Engineer: How does a binder grip exposed aromatic and aliphatic side chains ringed by positive charge? That is the problem at this site on the high frequency lysogenization protein HflD homolog from Gammaproteobacteria.

Target: MMQIIASEVPSLTVISPKYSQWEYQNLAMAGIAQCAYLVNSLANGGGASEYNLAASINPLLALNPRSVEDVYSSAANLGLGLRTLQNIFSNEKVRENTEVIRYTLGIMHLRGKLISNKRAQGILREKLQVIAPLDTLAALNSSDENEAERKLAAEQIYEQLADLYQDTISTLSYRIQVQGKIDNLKDKDIANRIRALLLAGIRSAVLWHQLGGRRWHLVFYRKRILLSVGNIRRKLISWV

Starting minibinder: MDMEKDAKKLLKELKKSSNKEAVKKMAEFARKHFPEYFGSFEEEILESIFKLTYSEEEAKENKEEFIKYLEEDFS

Predicted structure:
Amino acid sequence: MMQIIASEVPSLTVISPKYSQWEYQNLAMAGIAQCAYLVNSLANGGGASEYNLAASINPLLALNPRSVEDVYSSAANLGLGLRTLQNIFSNEKVRENTEVIRYTLGIMHLRGKLISNKRAQGILREKLQVIAPLDTLAALNSSDENEAERKLAAEQIYEQLADLYQDTISTLSYRIQVQGKIDNLKDKDIANRIRALLLAGIRSAVLWHQLGGRRWHLVFYRKRILLSVGNIRRKLISWV
Amino acid sequence: MDMEKDAKKLLKELKKSSNKEAVKKMAEFARKHFPEYFGSFEEEILESIFKLTYSEEEAKENKEEFIKYLEEDFS
């Protein structure tokens, strides 16, 4: 996993960063929450747009990133995750977010289990190097002439990542139990997307932890996280 | 509940505690002072945060960083 992200936190590339260190940590947390949200949505029939799948999974396929921006391509790709964090920490829809919170924490825990498993890390490093990223620009284009071919290629990537998840993450001593409608959970294509998203969530959790994220922050820094999320979202809607 | 008094007491105890014991004390403090933070799944959150196994290195990092938090906010 460490080799998948590169050896160091992006701080070694000194440029005028768009965000503070604290904000970059919460962008990575948004990456986790985005994956957790989509897992819950898929399990319950809410679906996941092709764009949000690509935005959430492609960080897993970004090889040797030099910055947080390299991992996510743009903070705009984390919009759903930022909204999810805002919902989680605003306390207004806690019941509606119960499963999303459980998956977020479960992904953070799986990060810890993965870091102490060299075999799983080795398999991930080897297999992720040969999987091509999903096309986010075509996913936003409603008139794509090659839609059927693109979607078939994407299904193959989801399946490869799901198989990889089963060969690595599923062998760890902790498992996330995804809850939802039986018809959705038994659907092969939905299950592939869910496993791919869980693996991608763990990738964001590795970055989050490297940037200083700690699970106890969710209890004691709730207000600070919520403020940070709001600041990031305002920056995303600003013109420059 | 006197959160400030408890925090100052916890700070002294953490400086003397092993890393594993510190994790338990942090969880007890959170349970006492944040019982309604996440509604009915508070125990799962506390379990995920504090009771699930940490490496010795991670437990040390969490203790040292939480001590700084207490020093900045309550001392």
């Amino acid at each position: 996993m460490m080799q998948i992200i590169a050896s160091e936190v992006p701080s070694l590339t000194v440029i005028s960063p768009k965000y503070s260190q604290w904000e970059y940590q919460n962008l990575a947390m948004a990456g986790i929450a985005q994956c957790a949200y989509l897992v819950n949505s898929l399990a319950n029939g809410g679906g996941a747009s092709e764009y949000n799948l690509a935005a959430s999974i492609n960080p897993l396929l970004a090889l040797n990133p030099r910055s947080v921006e390299d991992v996510y391509s743009s903070a705009a790709n984390l919009g759903l995750g930022l909204r999810t964090l805002q919902n989680i920490f605003s306390n207004e829809k806690v019941r509606e977010n119960t499963e999303v919170i459980r998956y977020t924490l479960g992904i953070m825990h799986l990060r810890g289990k993965l870091i102490s498993n060299k075999r799983a890390q080795g398999i991930l490093r080897e297999k992720l190097q040969v999987i091509a990223p999903l096309d986010t620009l075509a996913a936003l284009n409603s008139s794509d002439e090659n839609e059927a071919e693109r979607k078939l290629a994407a299904e193959q990537i989801y399946e490869q990542l799901a198989d990889l998840y089963q060969d690595t993450i599923s062998t760890l001593s902790y498992r996330i139990q995804v809850q939802g409608k039986i018809d959705n959970l038994k659907d092969k294509d939905i299950a592939n997307r869910i496993r791919a998203l869980l693996l991608a969530g763990i990738r964001s959790a590795v970055l989050w932890h490297q940037l200083g994220g700690r699970r106890w922050h969710l209890v004691f820094y709730r207000k600070r996280i919520l403020l940070s999320v709001g600041n990031i979202r305002r920056k995303l809607i600003s013109w420059v | 509940m006197d959160m400030e008094k408890d925090a100052k007491k916890l700070l002294k105890e953490l400086k003397k505690s092993s890393n594993k014991e510190a994790v338990k004390k942090m969880a007890e403090f959170a349970r006492k002072h944040f019982p309604e933070y996440f509604g009915s799944f508070e125990e799962e959150i506390l379990e995920s945060i504090f009771k699930l196994t940490y490496s010795e290195e991670e437990a040390k990092e969490n203790k040292e960083e939480f001590i700084k938090y207490l020093e900045e906010d309550f001392s």

Analyst: All structures and binding changes here are computed predictions, not laboratory measurements. The binder ends at position 75, so higher residue numbers belong to the target. Each step is compared with the parent sequence, the best design so far.

Engineer: Binder Tyr37 contacts target Val219 and Arg222, Phe41 lies against Val94, Thr98 and Ile101, and Asp73 pairs with Arg224. Does Y37F/F41Y/D73E disrupt association?

Analyst: No, predicted association is about the same, and the parent stays. Phe37 and Glu73 keep those partners, while Tyr41 only grazes the target. Opposing effects could be cancelling.

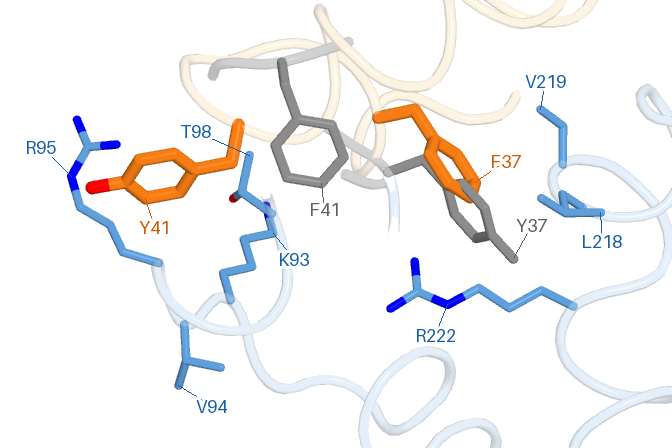
Y37F/F41Y near Thr98, Val219 and Arg222, with old side chains gray, new ones orange and target residues blue. Dashes in these pictures mark polar contacts in a single prediction; the text goes by what most predictions agree on, which may be fewer bonds.

Engineer: Thr53 brushes target His109 and Lys113, and Asp73 pairs with Arg224. How would affinity compare with T53D/D73E?

Analyst: Predicted affinity is higher, and both replacements carry forward. Contacts hardly change. Added negative charge near Lys113 may help, but neither replacement is isolated.

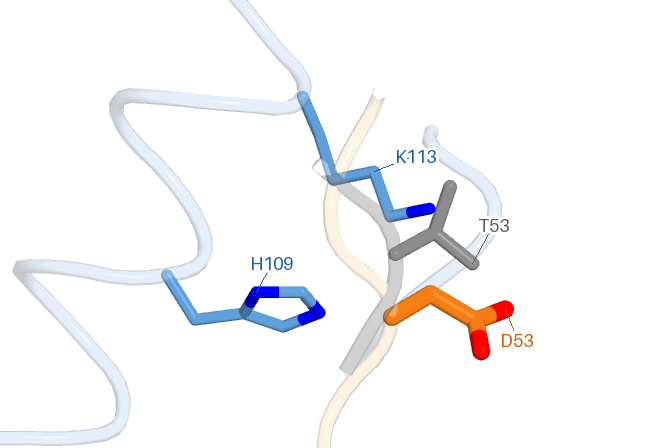
T53D beside target His109 and Lys113.

Engineer: Ile49, Asn62 and Phe66 all touch target Trp216, Asn62 with a hydrogen bond. Would I49M/N62R/F66W improve our hit?

Analyst: No, it is a large predicted setback. The binder shifts, Met49 leaves Trp216, Arg62 finds no stable partner and two salt bridges disappear. The new side chains may fit poorly around the tryptophan.

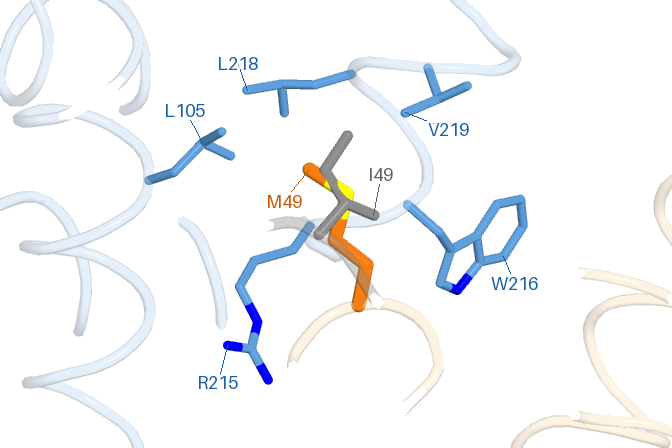
I49M near target Leu105, Arg215 and Trp216.

Engineer: Asn62 hydrogen-bonds to Trp216, while Tyr69 rests against Trp216, Phe220 and Tyr221. Is binding enhanced by N62L/Y69L?

Analyst: No, modelled binding is greatly diminished. Leu62 touches Trp216 without the hydrogen bond, Leu69 misses that ring, and helix 2 loses contacts. Hydrophobicity alone seems insufficient here.

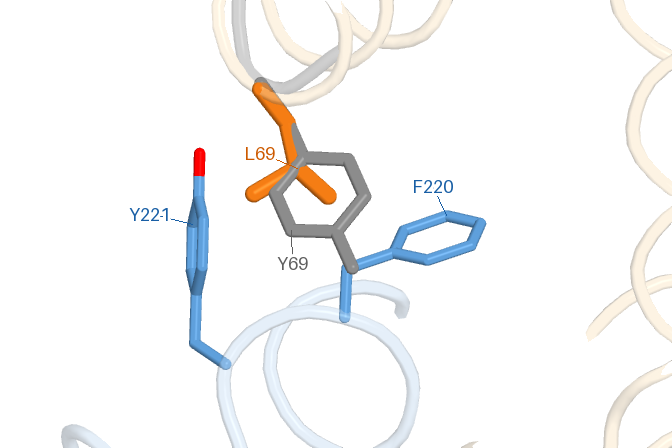
Y69L near target Phe220 and Tyr221, with the old binder laid onto the new pose.

Engineer: Tyr37 contacts Arg222, while Leu52 and Asp53 skim His109. Does Y37L/L52V/D53V cost us anything?

Analyst: Yes, much predicted binding is lost. Leu37 and Val53 make contacts, but Val52 makes no lasting ones, and Asn62 loses its bond to Trp216. Removing an acid near Lys113 may contribute.

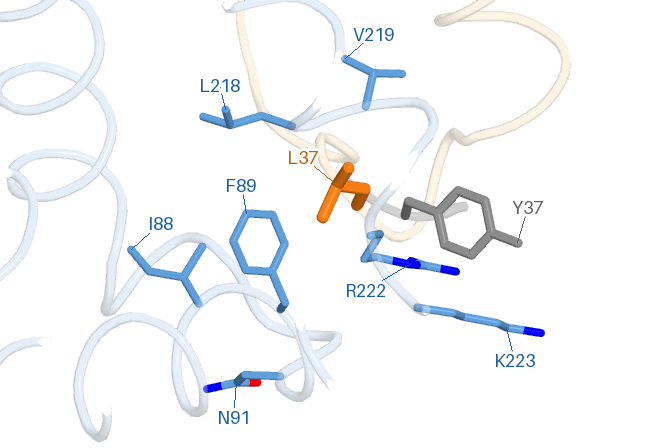
Y37L near target Val219 and Arg222.

Engineer: Ser48 has a backbone hydrogen bond with Arg215, while Val23 and Phe74 lack stable target contacts. Does V23I/S48D/F74Y disrupt association?

Analyst: No, association is predicted to be promoted, and this becomes the parent. Asp48 lies against Leu105, and Leu52 now makes a backbone bond with Arg215. Another acid plausibly suits this basic surface, though the other replacements could help through the fold.

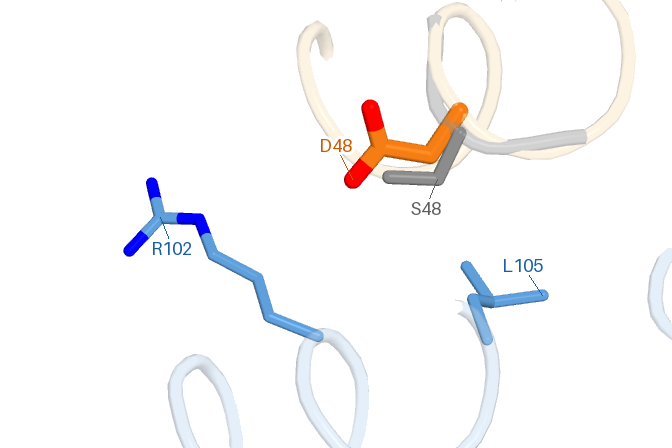
S48D beside target Arg102 and Leu105.

Engineer: Tyr37 hydrogen-bonds to Arg222, Ile45 touches Ile101, and Leu52 meets His109 and Arg215. Imagine Y37D/I45L/L52W: how would affinity compare?

Analyst: Expected affinity is lower. Asp37 disengages, Leu45 moves to Leu105, and Trp52 keeps both neighbours without the backbone bond. Any of these could be responsible.

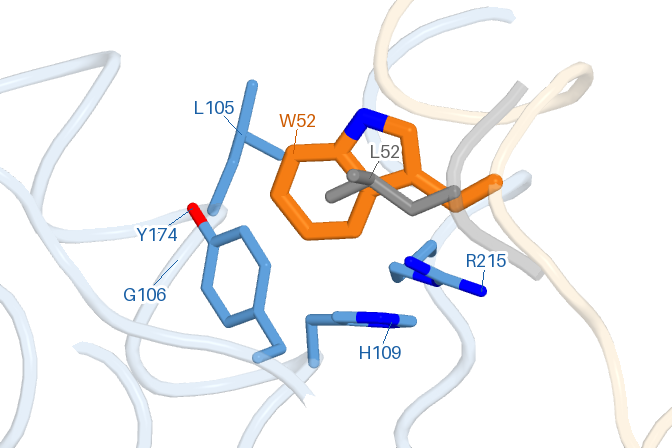
L52W near target His109 and Arg215.

Engineer: Glu36 grazes Asn91, Ile45 touches Ile101, and Tyr69 covers the target's aromatic patch. Would E36Y/I45Q/Y69F be an improvement?

Analyst: No, a major setback is predicted. The binder repositions, with Tyr36 reaching Lys93, Gln45 detached and Phe69 off Trp216. Polar glutamine may be a poor partner for Ile101.

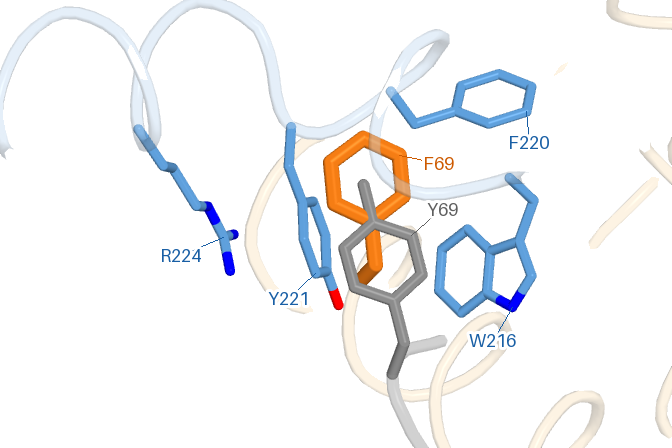
Y69F near target Trp216, Phe220, Tyr221 and Arg224.

Engineer: Glu61 hydrogen-bonds to His209 and forms a salt bridge with Arg214. Does E61A enhance binding?

Analyst: No, computed binding is sharply diminished. Alanine makes neither interaction, and the binder shifts, losing contacts as far away as Ile45. This single replacement suggests that the carboxylate anchors the binder's orientation.

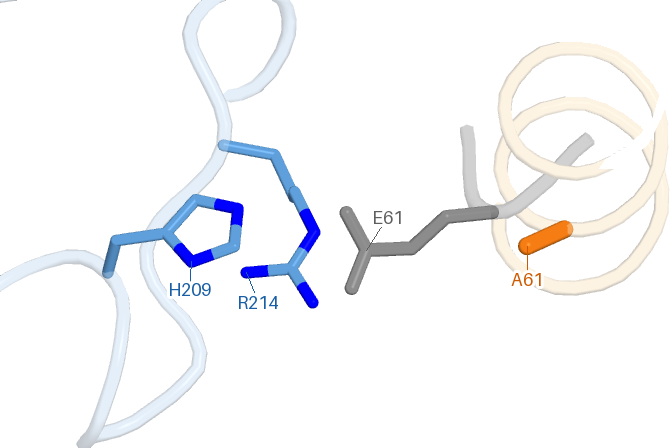
E61A beside target His209 and Arg214.

Engineer: Phe41 now rests against Arg95. Does F41Y alone cost any binding?

Analyst: No, it gains predicted binding and is kept. Tyr41 only brushes Arg95 and Thr98, while Asp53 switches its salt bridge from Lys113 to Arg215. These contacts do not clearly explain the gain.

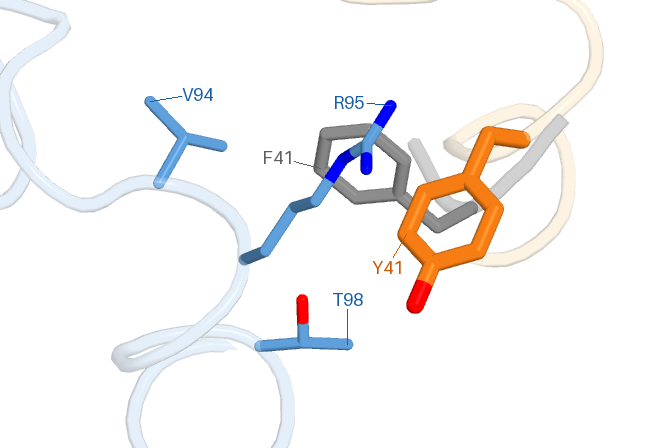
F41Y near target Val94, Arg95 and Thr98.

Engineer: Glu65 forms a salt bridge with Arg214. Does E65D disrupt association?

Analyst: Yes, severely, in the prediction. Asp65 gains hydrogen bonds to Trp216 and His217 but loses the salt bridge. With the charge unchanged, its shorter reach is the likely problem.

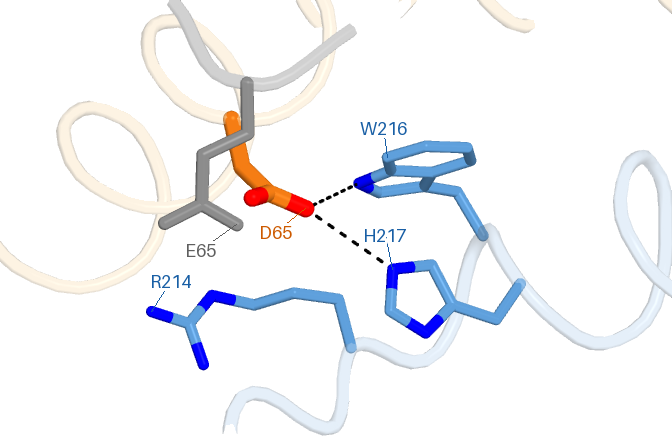
E65D near target Arg214, Trp216 and His217.

Engineer: Tyr37 bonds to the Ile88 backbone and touches Arg222, while Glu42 and Glu72 have no regular target partners. How would Y37F/E42S/E72K compare?

Analyst: Its modelled affinity is far lower. Phe37 touches Val219 and Arg222 without that bond, Ser42 and Lys72 stay unengaged, and Glu73 loses Arg224. A more positive binder may suit this site less well.

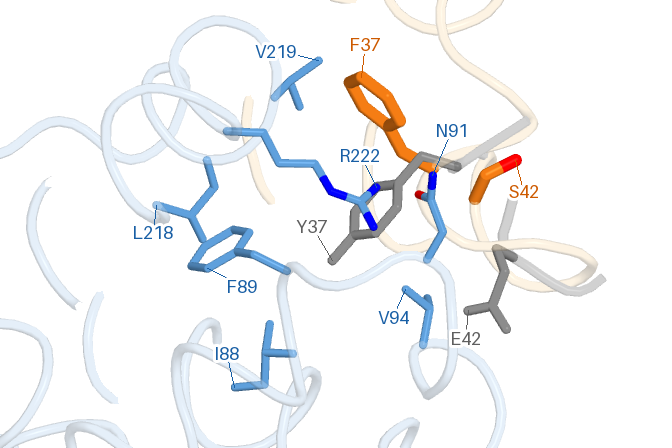
Y37F/E42S with target Ile88, Val94, Val219 and Arg222.

Engineer: Ser40 sits in a loop without lasting target contact. Would S40G improve our hit?

Analyst: No, it is a predicted setback. Gly40 is equally unengaged, so contacts offer no explanation. Glycine might loosen the loop carrying Tyr37 and Tyr41.

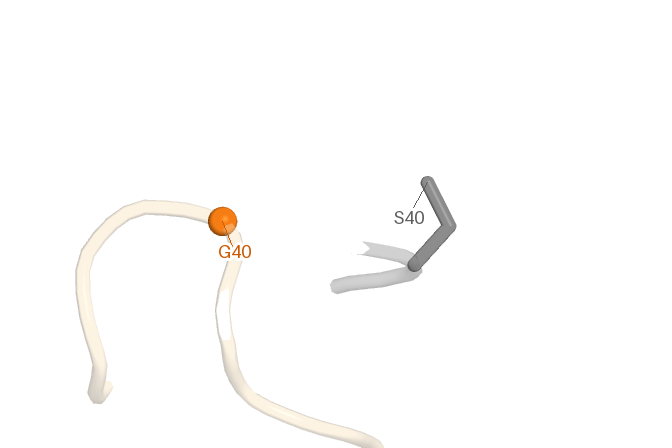
S40G, with the old binder laid onto the new pose and no target residue close enough to draw.

Engineer: Tyr54 hydrogen-bonds to Arg215, Glu58 pairs with Arg111, and Tyr69 meets the aromatic patch. Is binding enhanced by Y54F/E58D/Y69F?

Analyst: No, predicted binding falls steeply. All three keep their partners, although Phe54 cannot make the hydrogen bond. Such modest contact changes leave the size of the loss unexplained.

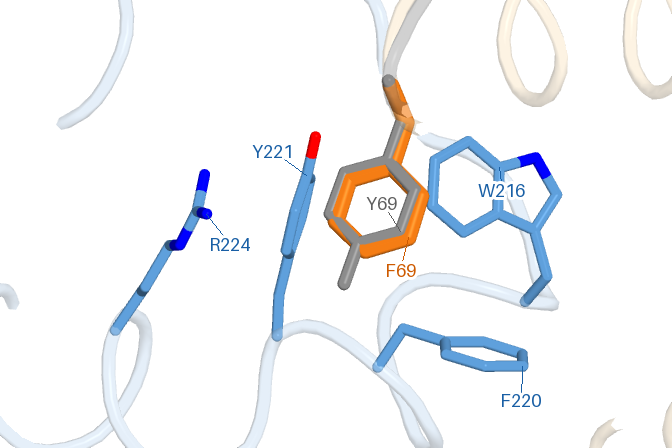
Y69F beside target Trp216, Phe220 and Tyr221.

Engineer: Phe66 and Tyr69 both press against Trp216 and Phe220. Does F66S/Y69K cost us anything?

Analyst: Yes, the computed binding loss is large. Ser66 merely grazes Trp216, Lys69 retains only Tyr221, and the binder shifts. Polar side chains probably cannot replace the broad nonpolar faces of those rings.

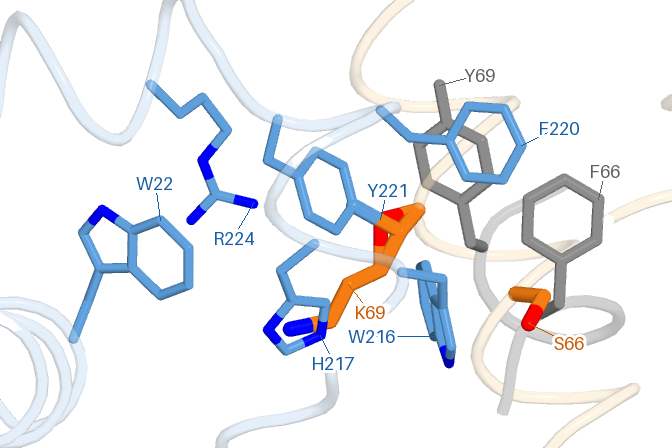
F66S/Y69K near target Trp216, Phe220 and Tyr221.

Engineer: Asp48 touches Leu105, Phe50 contacts Trp216 and Val219, and Lys20 has no stable target partner. Does K20E/D48K/F50V disrupt association?

Analyst: Yes, predicted association is badly disrupted. Lys48 adds bonds to Tyr174 and Arg215, but Val50 disengages and Glu20 remains uninvolved. Losing the ring and placing positive charge near Arg102 could both hurt.

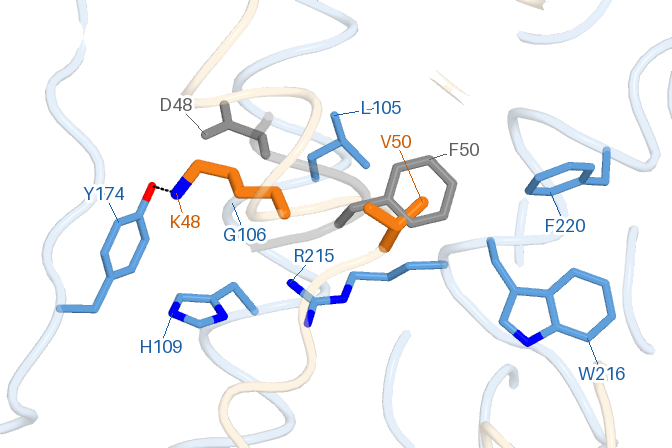
D48K/F50V near target Leu105, Tyr174, Arg215 and Trp216.

Engineer: Tyr37 still bonds to the Ile88 backbone and touches Arg222. How would affinity compare with only Y37F?

Analyst: Predicted affinity is lower. Phe37 meets Leu218 and Val219 and makes a backbone bond with Arg222, but loses Ile88. The hydroxyl appears useful, and its removal may have masked the benefit of F41Y in the first step.

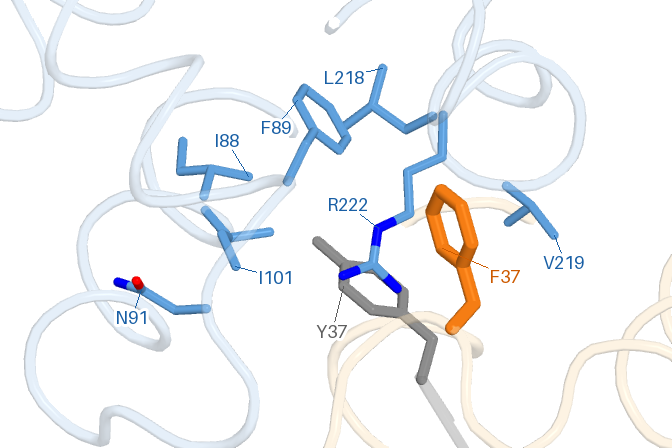
Y37F near target Ile88, Leu218, Val219 and Arg222.

Engineer: Tyr54 lies against Arg215 and hydrogen-bonds to it. Would Y54Q improve our hit?

Analyst: Yes, it is a predicted improvement and is kept. Gln54 only skims His109 and Arg215, but Lys51 reaches Tyr174, and Asp53 trades Arg215 for a salt bridge and backbone bond with Lys113. Removing the ring may let the loop settle more favorably.

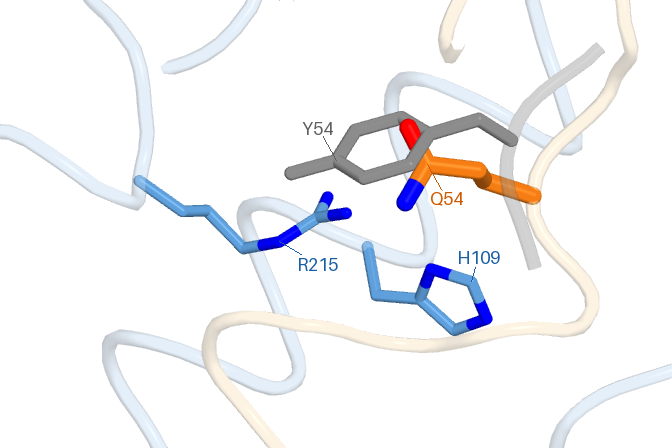
Y54Q beside target His109 and Arg215.

Engineer: Which design is best overall?

Analyst: The one carrying V23I/F41Y/S48D/T53D/Y54Q/D73E/F74Y. Its interface is confidently modelled, and its predicted binding is far better than that of the start.

Final sequence: MDMEKDAKKLLKELKKSSNKEAIKKMAEFARKHFPEYFGSYEEEILEDIFKLDQSEEEAKENKEEFIKYLEEEYS

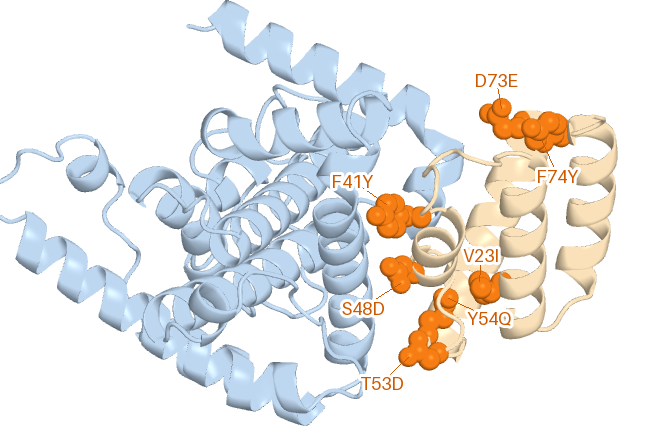
The final complex, with target pale blue, binder pale orange and side chains that differ from the start as orange spheres.

Engineer: What does this target want from a binder?

Analyst: The predictions favor an aromatic centre with acidic edges. Binder Phe50, Phe66 and Tyr69 cover target Trp216, with the latter two also on Phe220, supported by Met26, Phe29, Phe34, Ile49 and Asn62. Nonpolar Ile45 meets Ile101, and tyrosine is preferred over phenylalanine at 37 and 41.

Around that centre, Asp48 pairs with Arg102, Asp53 with Lys113, Glu58 with Arg111 and Arg215, Glu61 with Arg214, and Glu73 with Arg224. Single replacements support glutamine over tyrosine at 54 and glutamate at 61 and 65, although Glu65 has no steady contact in the final model.

The predictions argue against removing the acid at 61, shortening it at 65 or placing glycine at 40. Less directly, because those replacements come in groups, they disfavor stripping the central rings or adding positive charge opposite this basic surface.